The target was the sulfurtransferase TusC from an Oceanospirillaceae bacterium. Its site comprised a short strand, the loop leading into it and neighbouring helices, and the binder was a nanobody, numbered here sequentially along its chain. All structures and binding outcomes were computed, with binding judged from modelled interfaces rather than measured.

Target sequence: MSTLIVLRSTPYGNTNAKDALDVVLTLAAFEQQPALLYQGLGVQQLLLDASMQSPFKHVGKILGALPMYDVEQVYVDLASMEEYGILPQQLASLPVACHLLTSHQVSDLMHSHQHVMVF

Starting nanobody: QVQLQESGGGLVQPGGSLRLSCAASGFTFSLYAMGWFRQAPGKEREFVAASMSVVGTTNYADSVKGRFTISTDNAKNTVYLQMNSLNSGDTAVYYCAAGNIVSPDGSRPSYYNYWGQGTQVTVSS

Predicted structure:
Amino acid sequence: MSTLIVLRSTPYGNTNAKDALDVVLTLAAFEQQPALLYQGLGVQQLLLDASMQSPFKHVGKILGALPMYDVEQVYVDLASMEEYGILPQQLASLPVACHLLTSHQVSDLMHSHQHVMVF
Amino acid sequence: QVQLQESGGGLVQPGGSLRLSCAASGFTFSLYAMGWFRQAPGKEREFVAASMSVVGTTNYADSVKGRFTISTDNAKNTVYLQMNSLNSGDTAVYYCAAGNIVSPDGSRPSYYNYWGQGTQVTVSS
């Protein structure tokens, strides 16, 4: 079973980023390592820092824990980064490797997974 | 599309030096991480060195730190591996790799989408 978790929501004014990562950790606990795709406004979630405001600290901490649970397939839609003015250098401090995908690669990624959950 | 071509391998005596080159084409260089990996017969491919050009950092395997230096020439779209103080444990096929990634250390083969064909380095007394 292959699951792709798509993060499309702004990190502000909702709990969708945390909810998505809670699902990721739950799936990993059952040895179903999901892939993550940051797309649309969801790419803003990658700019969250552990030193930022308290509501966002848990998101950054969970992201840093993903490799310990063998969750290493973290993808970012390059077109979304360009749309929202996010430079690859701004992702340099993240504790995970981020694979930057073209729109064609994003389409291939989505089609290669049995289950796609969008947050 | 990204294409990678290694050169500079060969036979060298222990304590000697070699400089490997990897010419890259088909990409915007500033968006790519470049790495060197090696594989001895019957062993798994192992990390040697990486240059994360997006963040301006380099990383090395402990076994080569202080002896090997990765560098780049953006004008030539070329990455180099200067290998000094070579010993028999350095004998392997050396692979150049490139990936459109942002990574803390560049050390995993899964981070790289494109691979060269490899160049043989043999350290023999």

In the starting model, the binder's CDR3 ran along target residues Ala97 to Leu100, and its Arg108 formed a salt bridge with target Glu72. From CDR2, Val54 and Val55 rested against target Pro88, Gln89 and Ala92. Each mutant was made from the baseline, the best design up to that point, and compared with it.

The first mutant changed binder Val102 to Phe. The valine lay against target Pro88, Leu91 and Ala92, and its backbone hydrogen-bonded to that of Cys98. With this mutation, the binder was expected to bind less tightly. No reliable arrangement of the complex emerged, suggesting that the ring was too large for the hydrophobic recess the valine occupied.

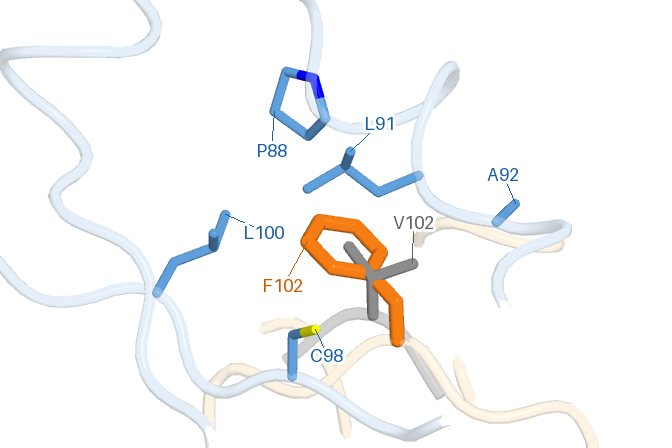
Val102 to Phe near target Pro88, Leu91, Ala92, Cys98 and Leu100, with the old side chain gray, the new one orange and target residues blue. These views use one predicted model apiece and draw its polar contacts as dashes; the text counts only contacts that most of the models share.

Binder Asn100, which shared a backbone hydrogen bond with target Leu100, was changed to Phe. In the prediction, this seemed not to matter for binding, and the baseline stood. The bond survived, plausibly because it needed only main-chain atoms. Binder Ile101, Val102 and Ser110 gained contacts with target Cys98, Leu100 and Glu72, respectively, without evident benefit.

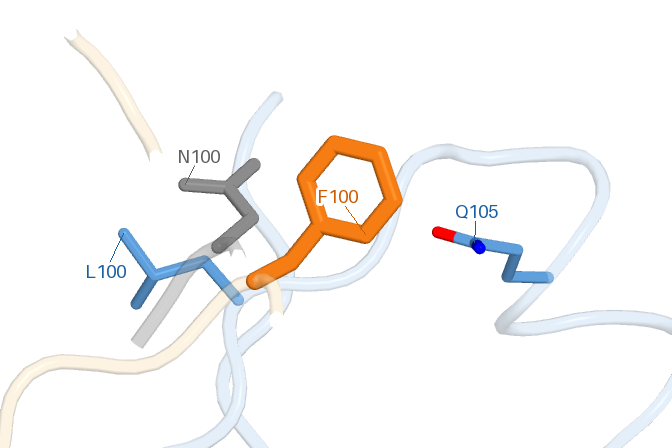
Asn100 to Phe, with target Leu100 and Gln105.

Next, binder Ala33 went to Leu and Pro104 to Gln. Ala33, in CDR1, had no consistent target contact, while Pro104 sat against target Ala97. One would expect this mutant to bind more tightly, and it became the baseline. Gln104 hydrogen-bonded to the backbone of target Ala92. Binder Phe29 now reached target Thr102 and Tyr32 reached Pro88 and Leu100, although Val102 lost Pro88. Leu33 made no steady contact but may have repositioned CDR1; neither mutation could be credited alone.

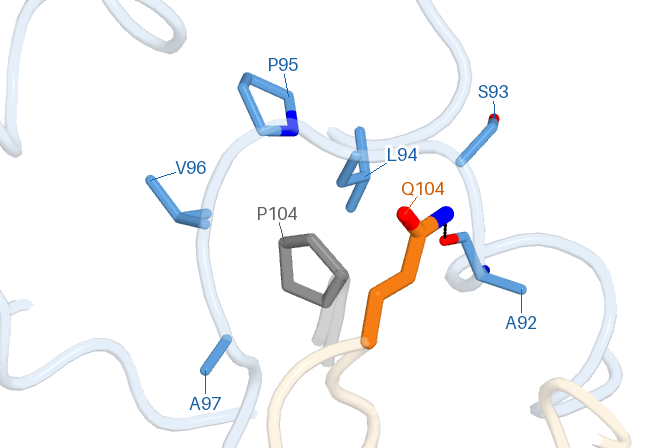
Pro104 to Gln beside target residues Ala92 to Ala97.

Binder Tyr32 to Phe was then paired with Val102 to Phe. Tyr32 lay against target Pro88 and Leu100, and Val102 against Leu91, Ala92 and Leu100, with its backbone bonded to Cys98. Evaluated computationally, the pair hurt binding badly and left no dependable model of the complex. Crowding at 102 was the likelier cause, given the first mutant, so the value of the tyrosine's hydroxyl remained unknown.

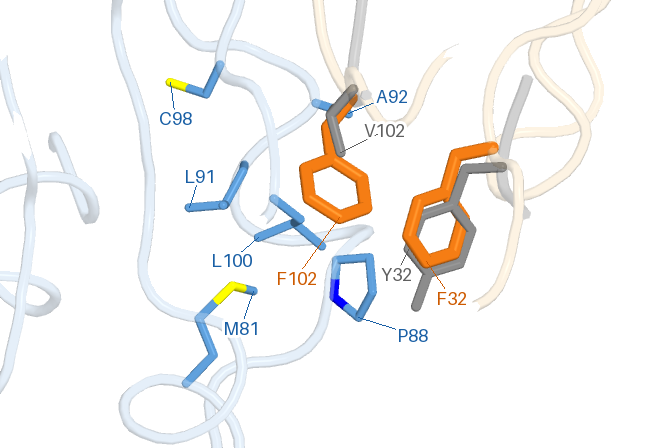
Tyr32 to Phe and Val102 to Phe, with target Met81, Pro88, Leu91, Ala92, Cys98 and Leu100.

Binder Val102, still among target Leu91, Ala92 and Leu100, was changed to Trp. Predicted binding after this mutation was far weaker, and the nanobody could not be placed with confidence. An indole probably could not fit there without pushing the binder's backbone away from target Cys98.

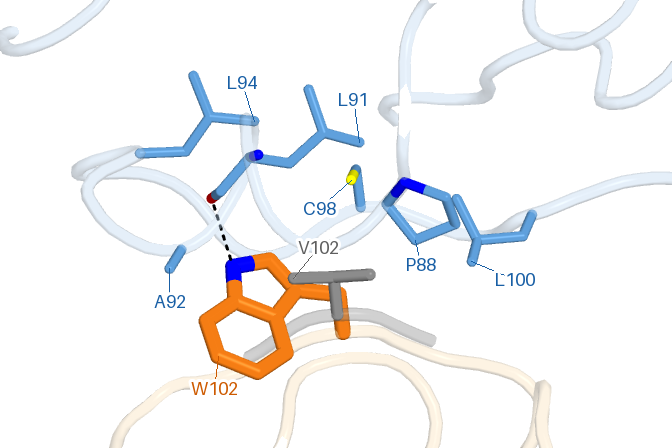
Val102 to Trp, with target Pro88, Leu91, Ala92, Leu94, Cys98 and Leu100.

Another mutant combined binder Gln104 to Asn with Tyr114 to Lys. Gln104 hydrogen-bonded to the backbone of target Ala92, and Tyr114 only grazed Gln105. The binder was expected to bind less tightly with these mutations. Neither new residue held a steady contact, and binder Tyr32 lost target Pro88. Asparagine, one methylene shorter, may have fallen short of Ala92, though the lysine could also have contributed.

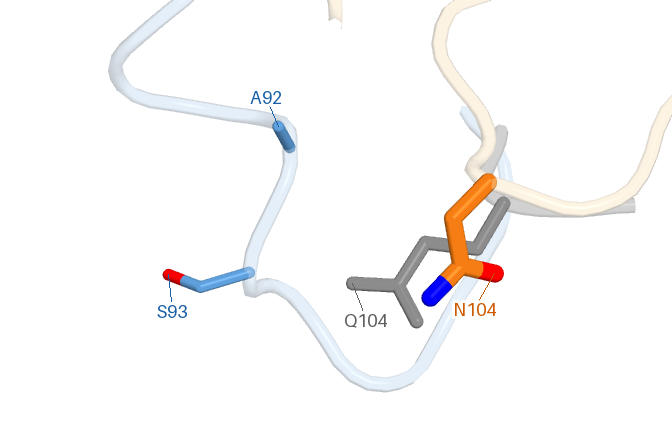
Gln104 to Asn, with target Ala92 and Ser93.

Binder Phe29, which lay against target Thr102, went to His, and Tyr111, against target Ala97, went to Asn. Together they seemed to hurt binding in the model. His29 still met Thr102, but Asn111 only brushed Ala97. Replacing large aromatic side chains with smaller polar ones may have cost packing, although the effect could not be assigned to either position.

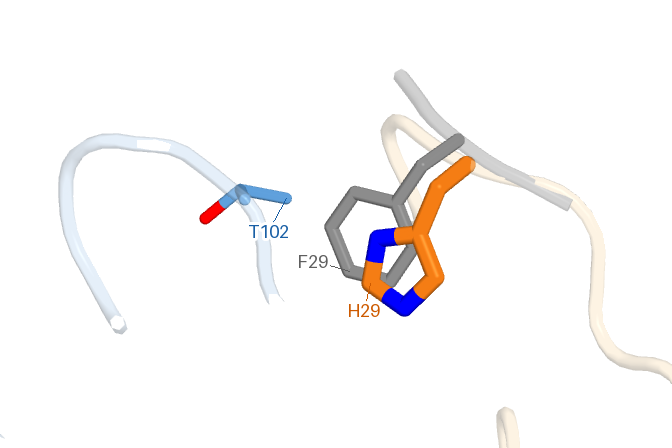
Phe29 to His, with target Thr102.

Binder Asn100 to Val came with Tyr114 to His. In this baseline, Asn100 leaned on target Leu100 and hydrogen-bonded to its backbone through both main chain and side chain; Tyr114 lightly touched Gln105. One would expect this mutant to bind far more weakly, and it gave no trustworthy interface. Since Phe had been tolerated at 100 in the starting design, loss of the amide seemed an incomplete explanation. Valine's branching next to the backbone, or the histidine, may have been responsible.

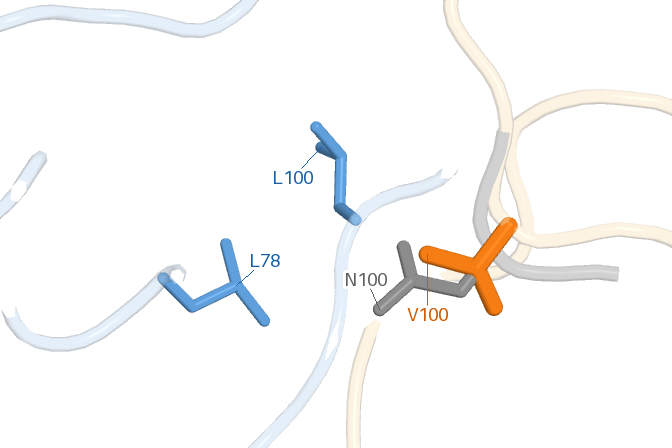
Asn100 to Val, with target Leu78 and Leu100.

Binder Ile101, lying across target Ala97, Cys98 and His99, was changed to Thr. On evaluation, this helped predicted binding, and the mutant became the baseline. Thr101 stayed against Ala97 and His99 and hydrogen-bonded to the histidine. Binder Ser110 engaged target Glu72 and Gln104 bonded to the backbone of Ser93, while Phe29 lost its packing with Thr102. The smaller side chain may have let CDR3 settle more closely along the strand.

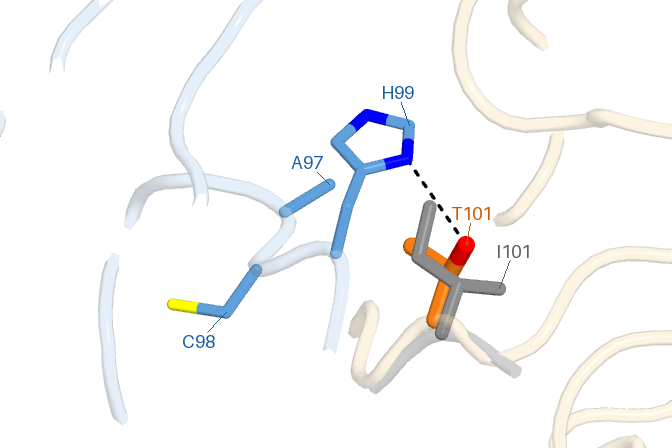
Ile101 to Thr, with target Ala97, Cys98 and His99.

Binder Gln104 was then returned to Pro, and Tyr111 changed to Asp. The glutamine hydrogen-bonded to the backbones of target Ala92 and Ser93, and the tyrosine rested on Ala97. Modelled binding after these mutations was stronger, and both were carried forward. Pro104 lay against target Val96 and Ala97, and Asp111 kept the Ala97 contact. Binder Val102 regained Pro88, while Ser103 loosened from Ala97. Proline may have stiffened the loop while covering nonpolar surface, but its share of the gain was not isolated.

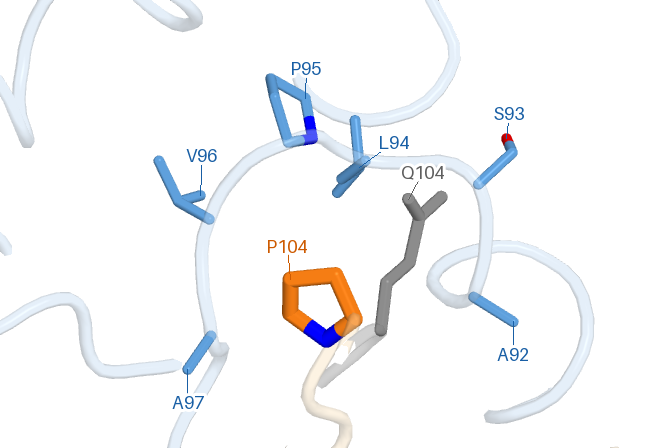
Gln104 to Pro beside target residues Ala92 to Ala97.

Binder Thr101, which in this baseline lay against target Ala97 and His99 without a steady hydrogen bond, was changed to Val. With valine, the binder was expected to bind about as tightly, and threonine was retained. Val101 made the same contacts, although binder Ser110 lost a backbone hydrogen bond to target His99. The two side chains are nearly the same shape, so size probably mattered more here than the hydroxyl.

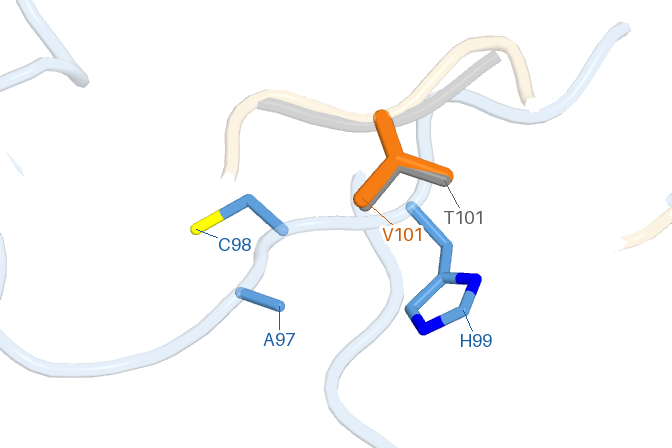
Thr101 to Val, with target Ala97, Cys98 and His99.

Binder Ser107 to Val was combined with Asp111 back to Tyr. Ser107 had no regular target contact, and Asp111 touched Ala97. The pair seemed to hurt predicted binding. Val107 stayed clear of the target and Tyr111 still touched Ala97, so the contacts did not explain the loss. It was consistent with a preference for Asp at 111, but valine might instead have disturbed the loop.

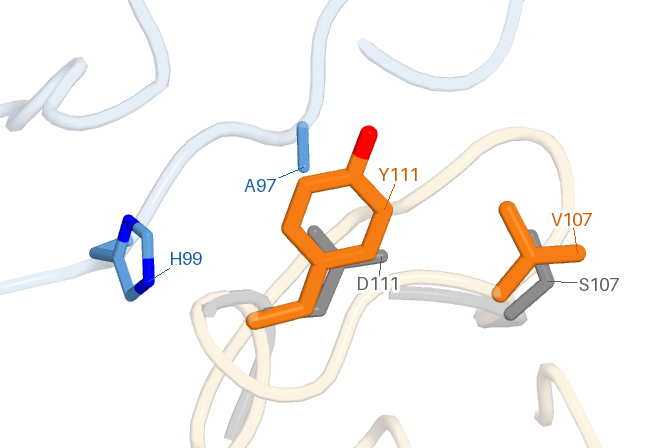
Asp111 to Tyr and Ser107 to Val, with target Ala97 and His99.

Binder Phe29 went to Met and Ser103 to Ile. By now Phe29 only skimmed target Thr102 and Gln105, and Ser103 only skimmed Ala97. One would expect this mutant to bind far more weakly than the baseline, and no convincing complex was obtained. A bulkier, branched residue at 103 may have distorted the loop beside Val102, though an effect of the methionine could not be excluded.

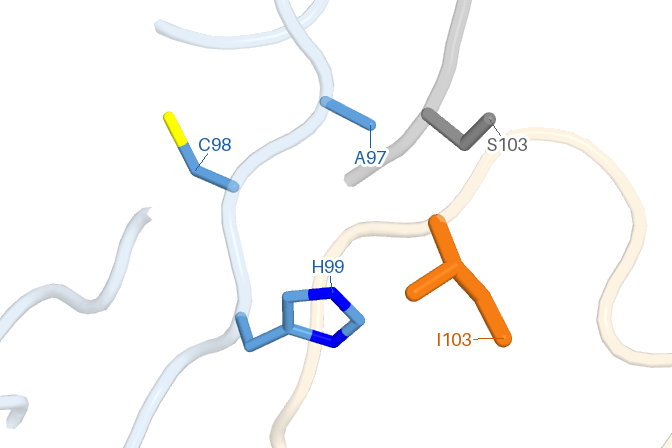
Ser103 to Ile, with target Ala97, Cys98 and His99.

Binder Thr101 to Tyr was tried with Asn113 to Gly. Thr101 sat against target Ala97 and His99, and Asn113 made marginal contact with His99. In the computed evaluation, these mutations greatly hurt binding, and the nanobody's position became uncertain. An oversized ring at 101 would fit the preference for Thr or Val over Ile, although glycine may also have loosened CDR3.

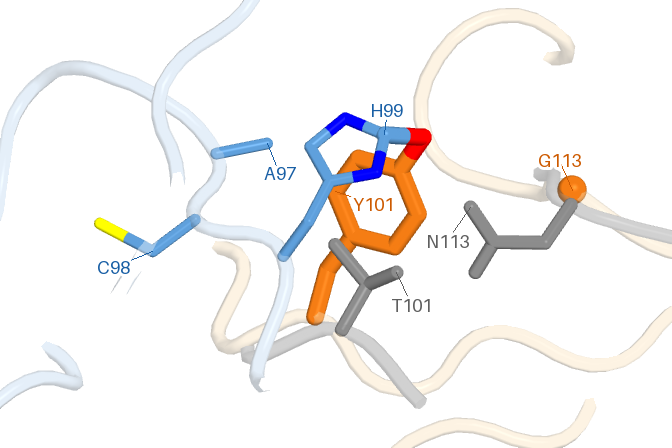
Thr101 to Tyr and Asn113 to Gly, with target Ala97, Cys98 and His99.

Binder Ser103, in light contact with target Ala97, was changed alone to Trp. Predicted binding afterwards was far weaker, with no reliable interface to inspect. Together with the isoleucine mutant, this suggested that the loop had little room at 103, however little the serine itself touched.

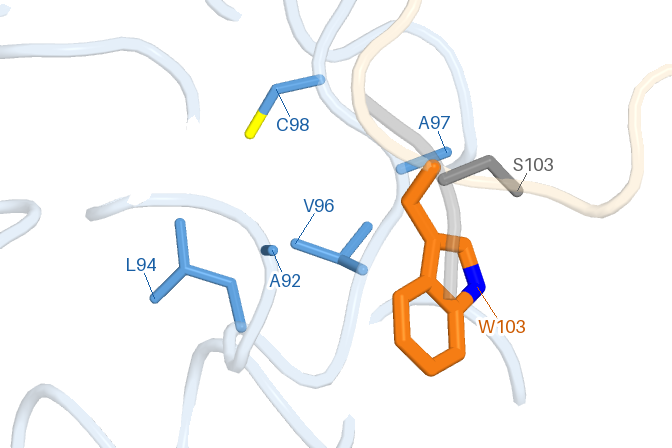
Ser103 to Trp, with target Ala92, Leu94, Val96, Ala97 and Cys98.

Binder Arg108 to Lys accompanied Tyr112 to Ile. Arg108 formed the salt bridge with target Glu72, and Tyr112 just reached His99. With these mutations, the binder was expected to bind much less tightly, and its placement was unresolved. Lysine kept the charge but lacked arginine's reach and its ability to grip both carboxylate oxygens. That may have mattered, or the tyrosine may have supported the loop's fold.

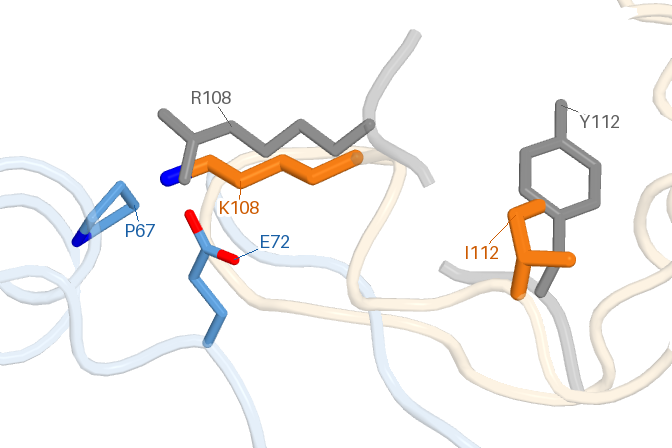
Arg108 to Lys and Tyr112 to Ile, overlaid on the baseline's pose, with target Pro67 and Glu72.

Binder Val102 to Phe was also combined with Ser110 to Lys. Val102 nestled among target Pro88, Leu91, Ala92 and Leu100 with its backbone bonded to Cys98, and Ser110 hydrogen-bonded to Glu72 and, through backbone, to His99. The pair seemed to hurt modelled binding severely, yielding no credible complex. Lysine could in principle have paired with Glu72, but the likely crowding at 102 obscured its effect.

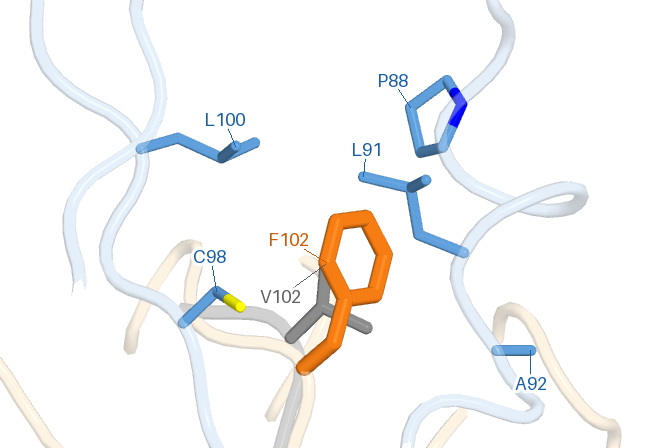
Val102 to Phe, with target Pro88, Leu91, Ala92, Cys98 and Leu100.

The best design overall differed from the start by Ala33 to Leu, Ile101 to Thr and Tyr111 to Asp, with position 104 back at proline. Its interface was modelled confidently, and it was predicted to bind far better than the starting nanobody.

Final nanobody: QVQLQESGGGLVQPGGSLRLSCAASGFTFSLYLMGWFRQAPGKEREFVAASMSVVGTTNYADSVKGRFTISTDNAKNTVYLQMNSLNSGDTAVYYCAAGNTVSPDGSRPSDYNYWGQGTQVTVSS

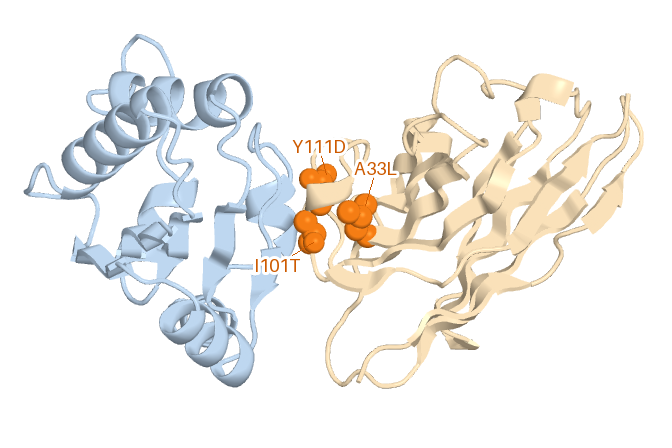
The whole final complex, with the target pale blue, the binder pale orange and the side chains that differ from the start as orange spheres.

The predictions favored a binder whose CDR3 lay closely along the target strand, with the backbones of Asn100 and Val102 bonded to target Leu100 and Cys98. They favored compact side chains along that stretch: Thr or Val at 101 against target Ala97 and His99, Val at 102 among Pro88, Leu91, Ala92 and Leu100, and Ser at 103. Around this core, binder Tyr32 and Val54 covered the surface near target Pro88, Pro104 covered Val96 and Ala97, and Arg108 and Ser110 supplied charged and polar partners for Glu72. Leu33 and Asp111 were worth keeping, though each was only ever changed alongside another residue.

The clearest things to avoid were aromatic residues at binder position 102 and Trp at 103. Tyr at 101, Ile at 103, Val at 100 and Lys at 108 were also suspect, on the weaker evidence of paired mutations. Overall, the models preferred a close fit along the strand to added bulk.